Engineer: A tryptophan sits in a loop of our target, a BolA-like protein from Oomycota, beside the strands that the starting nanobody is modelled to cover.

The target sequence is: MIITPTYLERKLAKTLGAYHVEAVDWSDGCKCRYSLLVVHDGFEGQGLLERHQSVYGYLREELVQIHALQLKTWTREQYLNKAKLLETSAQSTIEH

The starting nanobody is: QVQLVESGGALVQPGGSLRLSCAASGRISSFMIMRWYRQAPGKEREWVAYIYIFADTTLYEDSVKGRFTISRDDARNTVYLQMNSLKPEDTAVYYCAANRGRSSSDAAYWGQGTQVTVSS

Analyst: Every structure and binding effect we discuss comes from prediction, and none is measured. Residues are numbered sequentially along each chain, without an antibody numbering scheme.

Engineer: Take Y52W, in CDR2. The binder's Tyr52 hydrogen-bonds to target Glu22 and rests against it, Val24, Ser35 and Leu37. Is this mutant predicted to bind worse than the start?

Analyst: No, better, so it becomes the running best. Trp52 gives up the hydrogen bond but keeps those neighbours and adds target Leu36, while binder Asp56 gains a backbone hydrogen bond to target Lys72. Broader coverage of the strands may help.

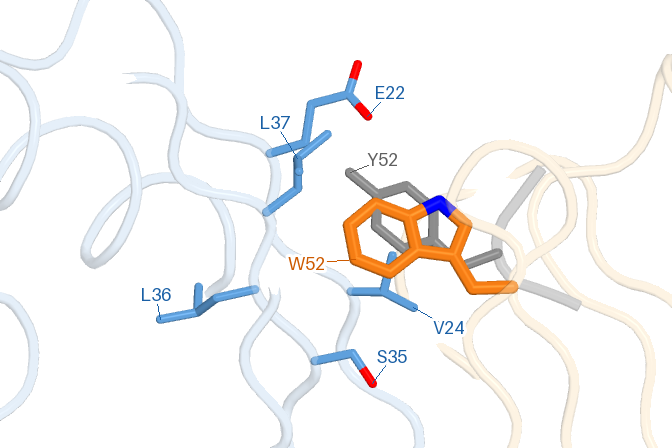
Y52W beside target Glu22, Val24, Ser35, Leu36 and Leu37, with the old side chain gray, the new one orange and target residues blue. These views use one predicted model apiece and draw its polar contacts as dashes; the discussion ignores those that don't recur across predictions.

Engineer: Tyr50 in CDR2 lies against target Val24 and Trp26 and hydrogen-bonds to Ser35. Were the binder to carry Y50V, how would it fare?

Analyst: Likely worse than the running best. Valine keeps only the Trp26 contact. It has no hydroxyl to offer Ser35, and is probably too short to span both strand and loop.

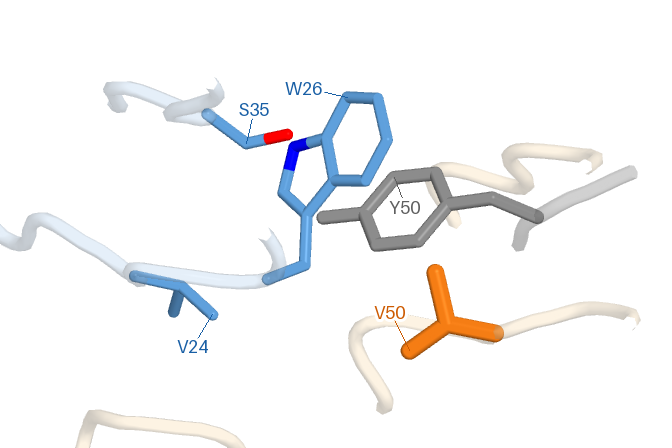
Y50V with target Val24, Trp26 and Ser35.

Engineer: Ala55 in CDR2 makes a backbone hydrogen bond to target Lys72. Evaluate A55Y: better binder, worse, or equivalent?

Analyst: A worse binder, by prediction. Tyrosine keeps that bond, adds one to target Glu22 and touches Leu37, Lys72, Trp74 and Lys82. But the pose shifts, and binder Phe54 loses target Leu37 and Tyr79. The added bulk seems to win contacts at its neighbour's expense.

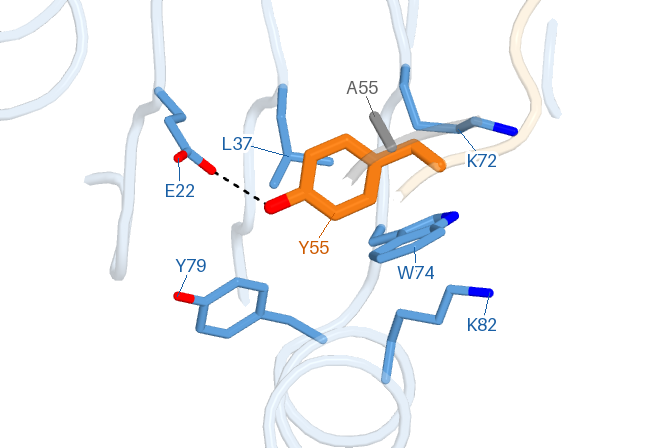
A55Y with target Glu22, Leu37, Lys72, Trp74, Tyr79 and Lys82.

Engineer: Met32 in CDR1 touches target Val24. If M32K were the only difference from the running best, would binding remain the same?

Analyst: Yes, it is expected to stay about level, and Met32 is kept. Lysine trades the Val24 contact for a salt bridge with target Glu22. The cost of drawing charged groups out of water may cancel the benefit of pairing them.

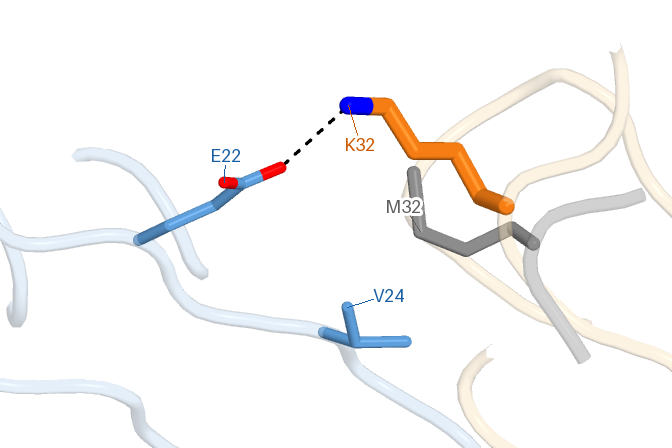
M32K with target Glu22 and Val24.

Engineer: Binder Trp52 covers target Glu22, Val24 and Ser35 through Leu37. Does W52N improve binding?

Analyst: No, it is predicted to bind far worse. The mutant has no reliably placed complex, so there are no new contacts to read. Asparagine may simply be too short to reach across these strands.

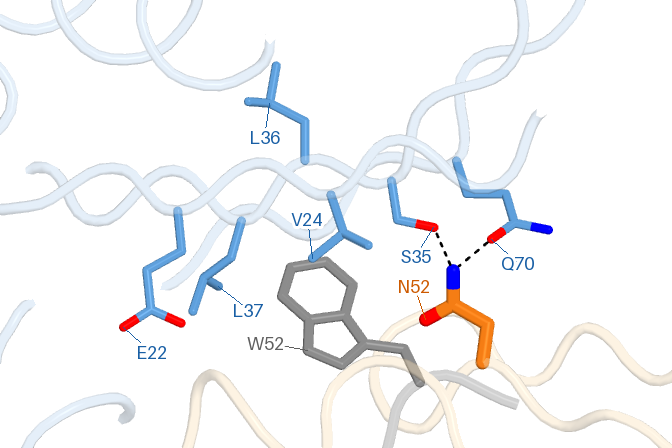
W52N with target Glu22, Val24, Ser35, Leu36, Leu37 and Gln70.

Engineer: Phe54 in CDR2 nestles between the target's strand residues Leu37 and Trp74 and its helix residues Tyr79, Lys82, Ala83 and Leu86. Does F54L retain less affinity than the running best?

Analyst: Yes, its predicted affinity is lower. Leucine reaches only Leu37 and Leu86. It is still hydrophobic, but apparently fills this pocket less completely than the flat ring.

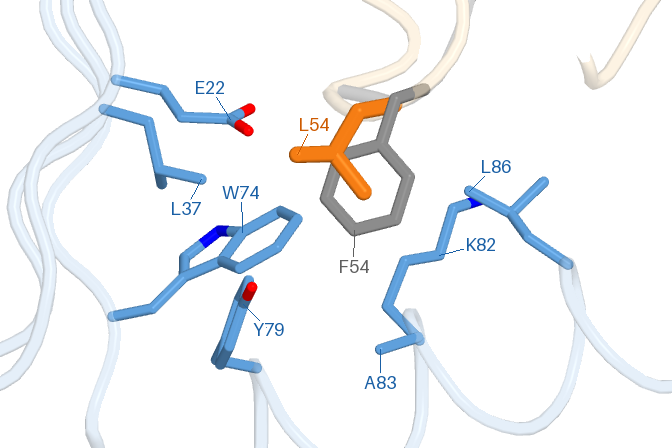
F54L with target Leu37, Trp74, Tyr79, Lys82, Ala83 and Leu86.

Engineer: F54W puts a larger ring where the binder's phenylalanine meets those same strands and helix. Is that mutant going to bind worse?

Analyst: Yes, far worse in the prediction, and no trustworthy pose emerges. My inference is that the fused rings of tryptophan are too large, or the wrong shape, for the pocket.

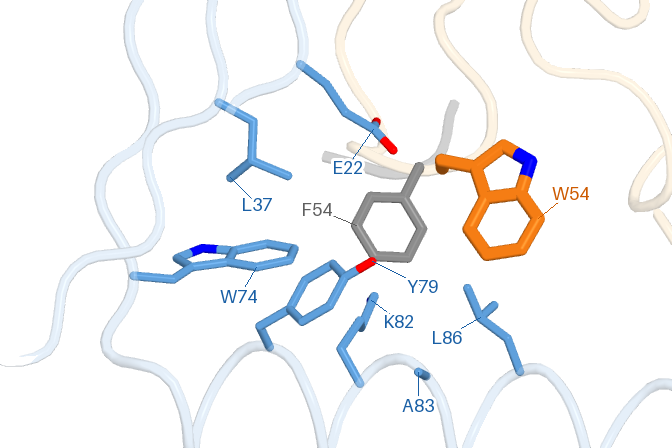
F54W with target Leu37, Trp74, Tyr79, Lys82, Ala83 and Leu86.

Engineer: And with F54N, where an amide replaces the ring lying against target Trp74 and Tyr79, how would the binder fare?

Analyst: Likely far worse than the running best, again without a dependable structure. A small polar group would presumably leave the largely nonpolar pocket underfilled, and shed its water for little return.

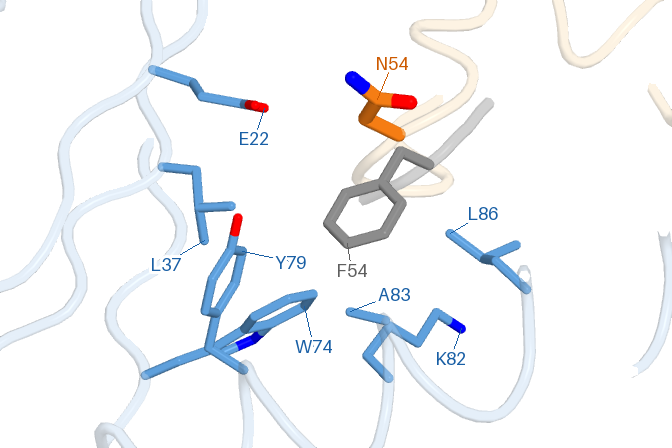
F54N with target Leu37, Trp74, Tyr79, Lys82, Ala83 and Leu86.

Engineer: Binder Trp52 lies over target Glu22, Val24 and Ser35 through Leu37 without hydrogen-bonding to them. Is W52Q better, worse, or equivalent?

Analyst: Better, as computed, and it becomes the running best. Gln52 hydrogen-bonds to the side chain and backbone of Glu22 and to Ser35, while still touching Val24. Binder Ala55 now meets target Leu37, though binder Asp56 loses a salt bridge with target Lys82. Glutamine is one methylene longer than asparagine, which plausibly brings its amide within reach. Well-placed hydrogen bonds seem to outweigh ring area here.

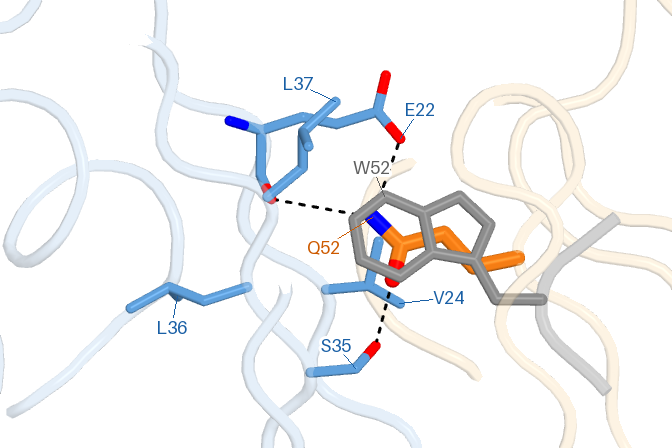
W52Q with target Glu22, Val24, Ser35, Leu36 and Leu37.

Engineer: With Gln52 in the binder, Phe54 still contacts target Leu37, Trp74 and the helix. If F54W were the only change now, would binding remain the same?

Analyst: No, predicted binding falls steeply. Trp54 touches Tyr79, Ala83 and Leu86 on the helix but loses Leu37, Trp74 and Lys82, and binder Gln52 loses its bond to the target's Glu22 backbone. That suggests the larger ring cannot seat against the strands.

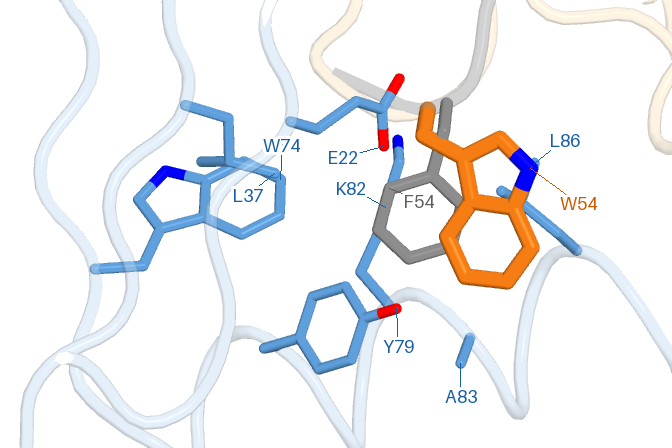
F54W in the Gln52 binder, with target Leu37, Trp74, Tyr79, Lys82, Ala83 and Leu86.

Engineer: Binder Gln52 hydrogen-bonds to target Glu22 and Ser35 and touches Val24. Does Q52K make it bind better?

Analyst: No, it is expected to bind far worse, and the complex is too uncertain to interpret. A nearby glutamate does not guarantee that lysine fits. Lysine cannot accept hydrogen bonds as an amide can, and its charge may be costly to bury beside Val24.

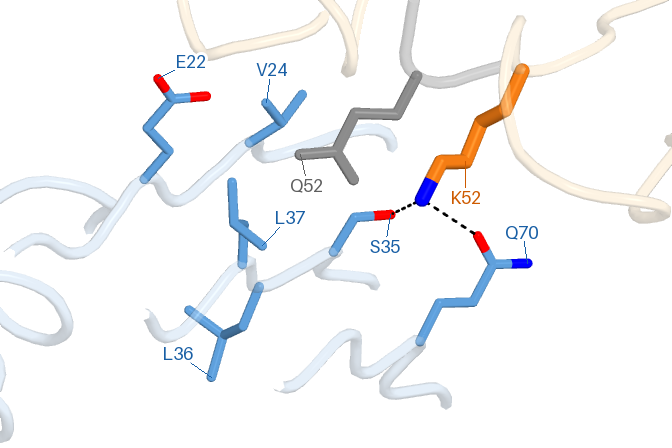
Q52K with target Glu22, Val24, Ser35, Leu36, Leu37 and Gln70.

Engineer: In CDR3, Ser104 pairs backbones with target Asp25, leans on Trp26, and hydrogen-bonds to the Trp26 and Asp28 backbones and the Asp28 side chain. Does S104E retain less affinity?

Analyst: Yes, far less, by prediction. Glutamate keeps the Asp25 pairing and bonds to the backbone of target Asp28 and Gly29, but places its negative charge near Asp28. Binder Arg35 also loses its salt bridge to that aspartate. Charge repulsion is a likely contributor.

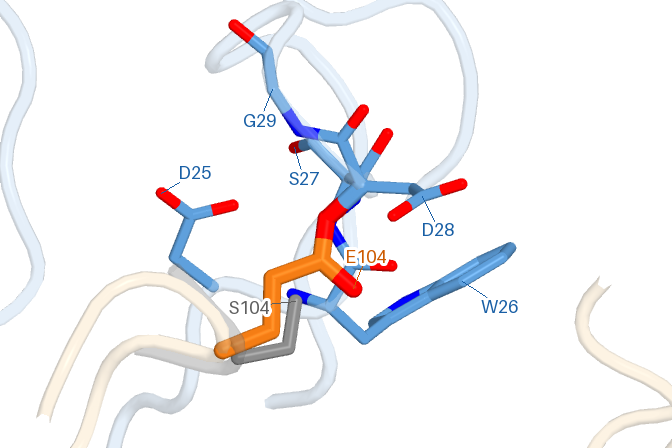
S104E with target Asp25, Trp26, Ser27, Asp28 and Gly29.

Engineer: Leu59 in CDR2 rests against target Trp26 and Gln70. Is the L59G mutant going to bind worse?

Analyst: Yes, it is modelled as worse. Glycine only grazes Gln70, and the bridge from binder Arg35 to target Asp28 disappears. Binder Ile33 and Tyr50 make new contacts with Trp26, but these apparently cannot replace leucine's nonpolar cover. Glycine may also loosen the binder's backbone.

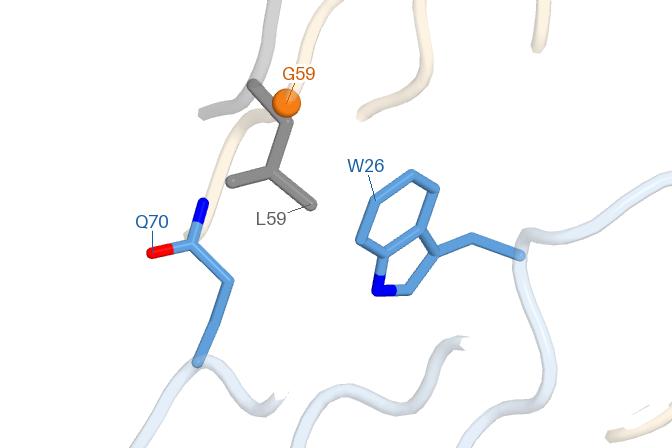
L59G with target Trp26 and Gln70.

Engineer: Back at binder Ser104, with its hydrogen bonds to the target's Trp26 and Asp28, how would S104F fare against the running best?

Analyst: Likely worse. Phenylalanine retains the Asp25 backbone pairing and touches Trp26, but those loop hydrogen bonds vanish, as does binder Arg35's bridge to Asp28. Both larger replacements break that bridge, so size probably matters here as well as charge.

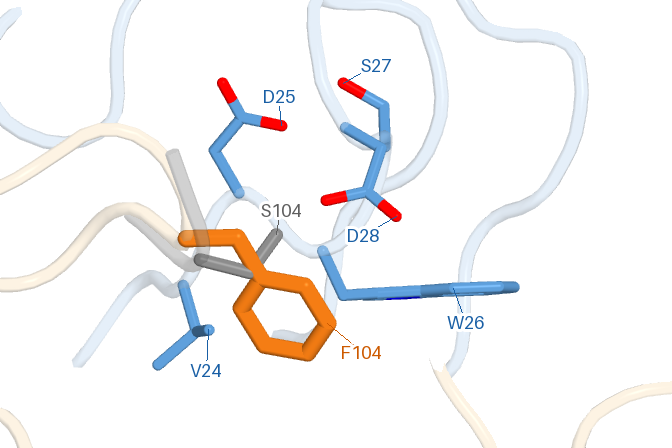
S104F with target Val24, Asp25, Trp26, Ser27 and Asp28.

Engineer: Thr57 in CDR2 touches target Gln70. Evaluate T57I: better, worse, or equivalent?

Analyst: A better binder, as predicted, and the substitution joins Gln52 in the running best. Isoleucine keeps Gln70 and extends to target Ser35 and Lys72, although binder Ser103 loses a hydrogen bond to target Asp25. Branched like threonine but larger and nonpolar, it probably fits against the carbon portions of those polar side chains.

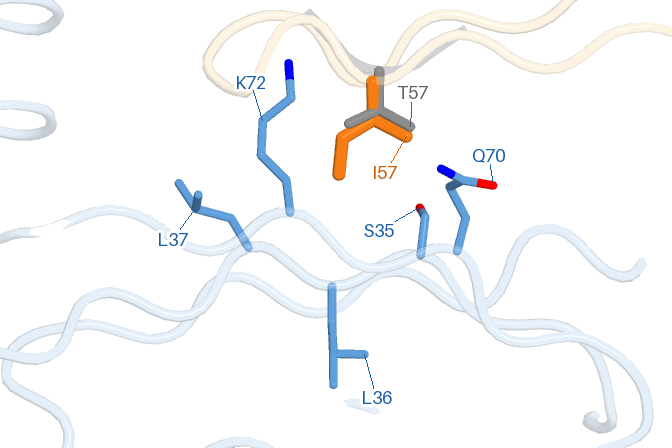
T57I with target Ser35, Leu36, Leu37, Gln70 and Lys72.

Engineer: Arg102 in CDR3 lies against target Pro5 and Glu9, forms a salt bridge with Glu9 and pairs backbones with Asp25. With R102F as the only difference, would binding remain the same?

Analyst: No, computed binding drops sharply. Phenylalanine keeps Pro5 and the backbone pairing but loses Glu9 entirely. That points to the charge pair with this helix as an important anchor.

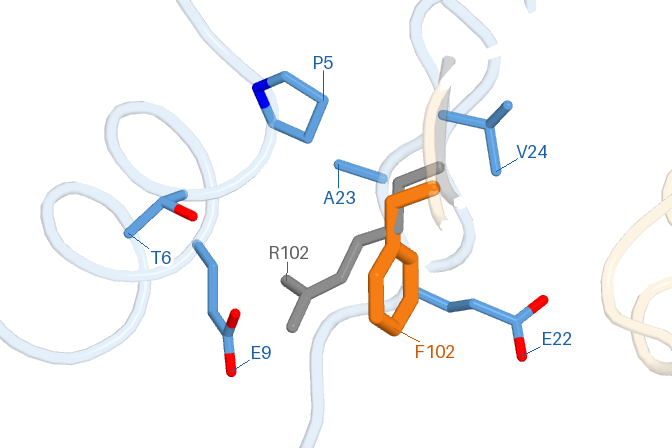
R102F with target Pro5, Thr6, Glu9 and Val24.

Engineer: Binder Phe54 still sits among target Leu37, Trp74, Tyr79, Lys82, Ala83 and Leu86. Does F54V improve binding?

Analyst: No, it is predicted to bind worse. Valine touches only Leu86. Like leucine, it has suitable nonpolar chemistry but seems to leave much of the pocket empty.

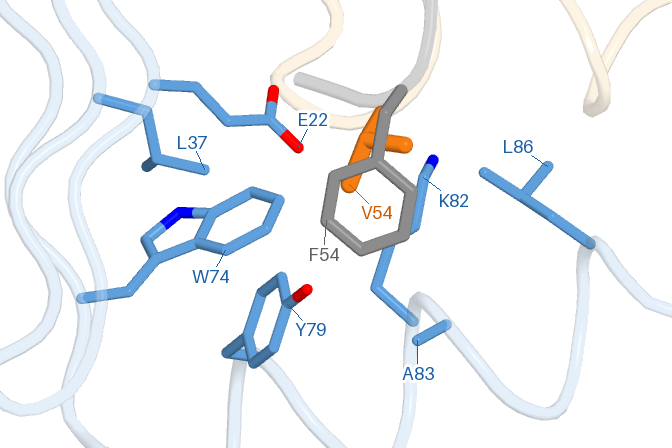
F54V with target Leu37, Trp74, Tyr79, Lys82, Ala83 and Leu86.

Engineer: Ser103 in CDR3 now just brushes target Asp25. Does S103T retain less affinity than the running best?

Analyst: No, its expected affinity is about the same, so serine stays. Threonine makes fuller contact with Asp25, but an extra methyl group beside a charged residue probably offers little.

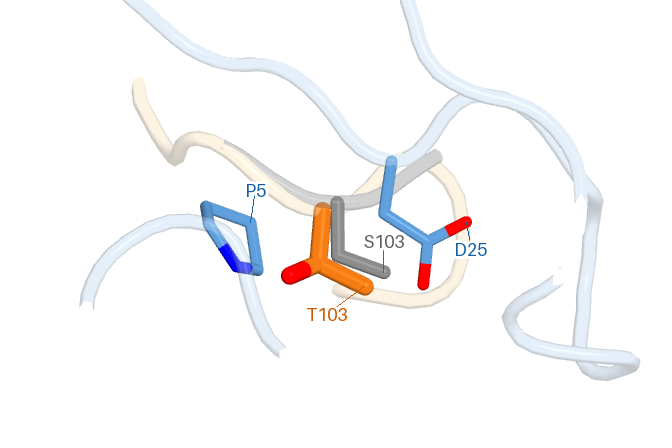
S103T with target Pro5 and Asp25.

Engineer: Which design ranks highest overall?

Analyst: The one that differs from the start by Y52Q and T57I. It is predicted to bind far better than the starting nanobody, and its interface is modelled with confidence.

Its sequence is: QVQLVESGGALVQPGGSLRLSCAASGRISSFMIMRWYRQAPGKEREWVAYIQIFADITLYEDSVKGRFTISRDDARNTVYLQMNSLKPEDTAVYYCAANRGRSSSDAAYWGQGTQVTVSS

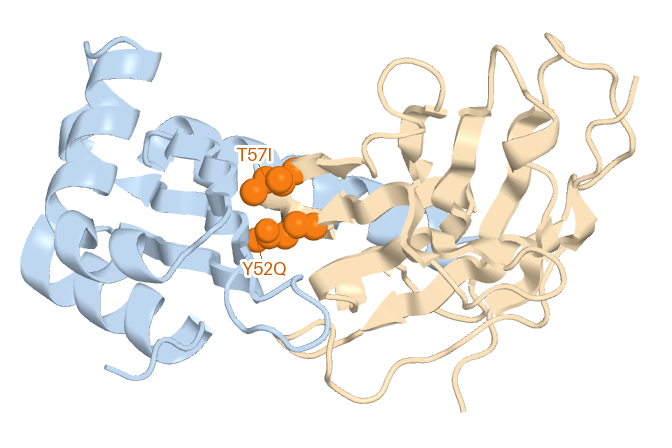
The whole final complex, with the target pale blue, the binder pale orange and the side chains changed by Y52Q and T57I as orange spheres.

Engineer: So what does this target want from a binder?

Analyst: In CDR2, the predictions favor phenylalanine at 54, filling the pocket between the target's strands and helix, and glutamine at 52, hydrogen-bonding to target Glu22 and Ser35. Aromatic residues at 52 are tolerated but rank lower. Around these, they favor a small Ala55, a nonpolar Ile57 against target Gln70 and Lys72, and the binder's Tyr50 and Leu59 covering target Trp26.

In CDR3, they favor a positive Arg102 opposite target Glu9 and a small, hydrogen-bonding Ser104 at the loop, which leaves framework Arg35 paired with target Asp28. Binder positions 32 and 103 each tolerate the one alternative seen.

They argue against asparagine or lysine at 52, smaller or larger side chains at 54, and bulk at 55 or 104. They also disfavor trimming 50 or 59, removing the charge at 102, and placing a negative charge beside the target's Asp28.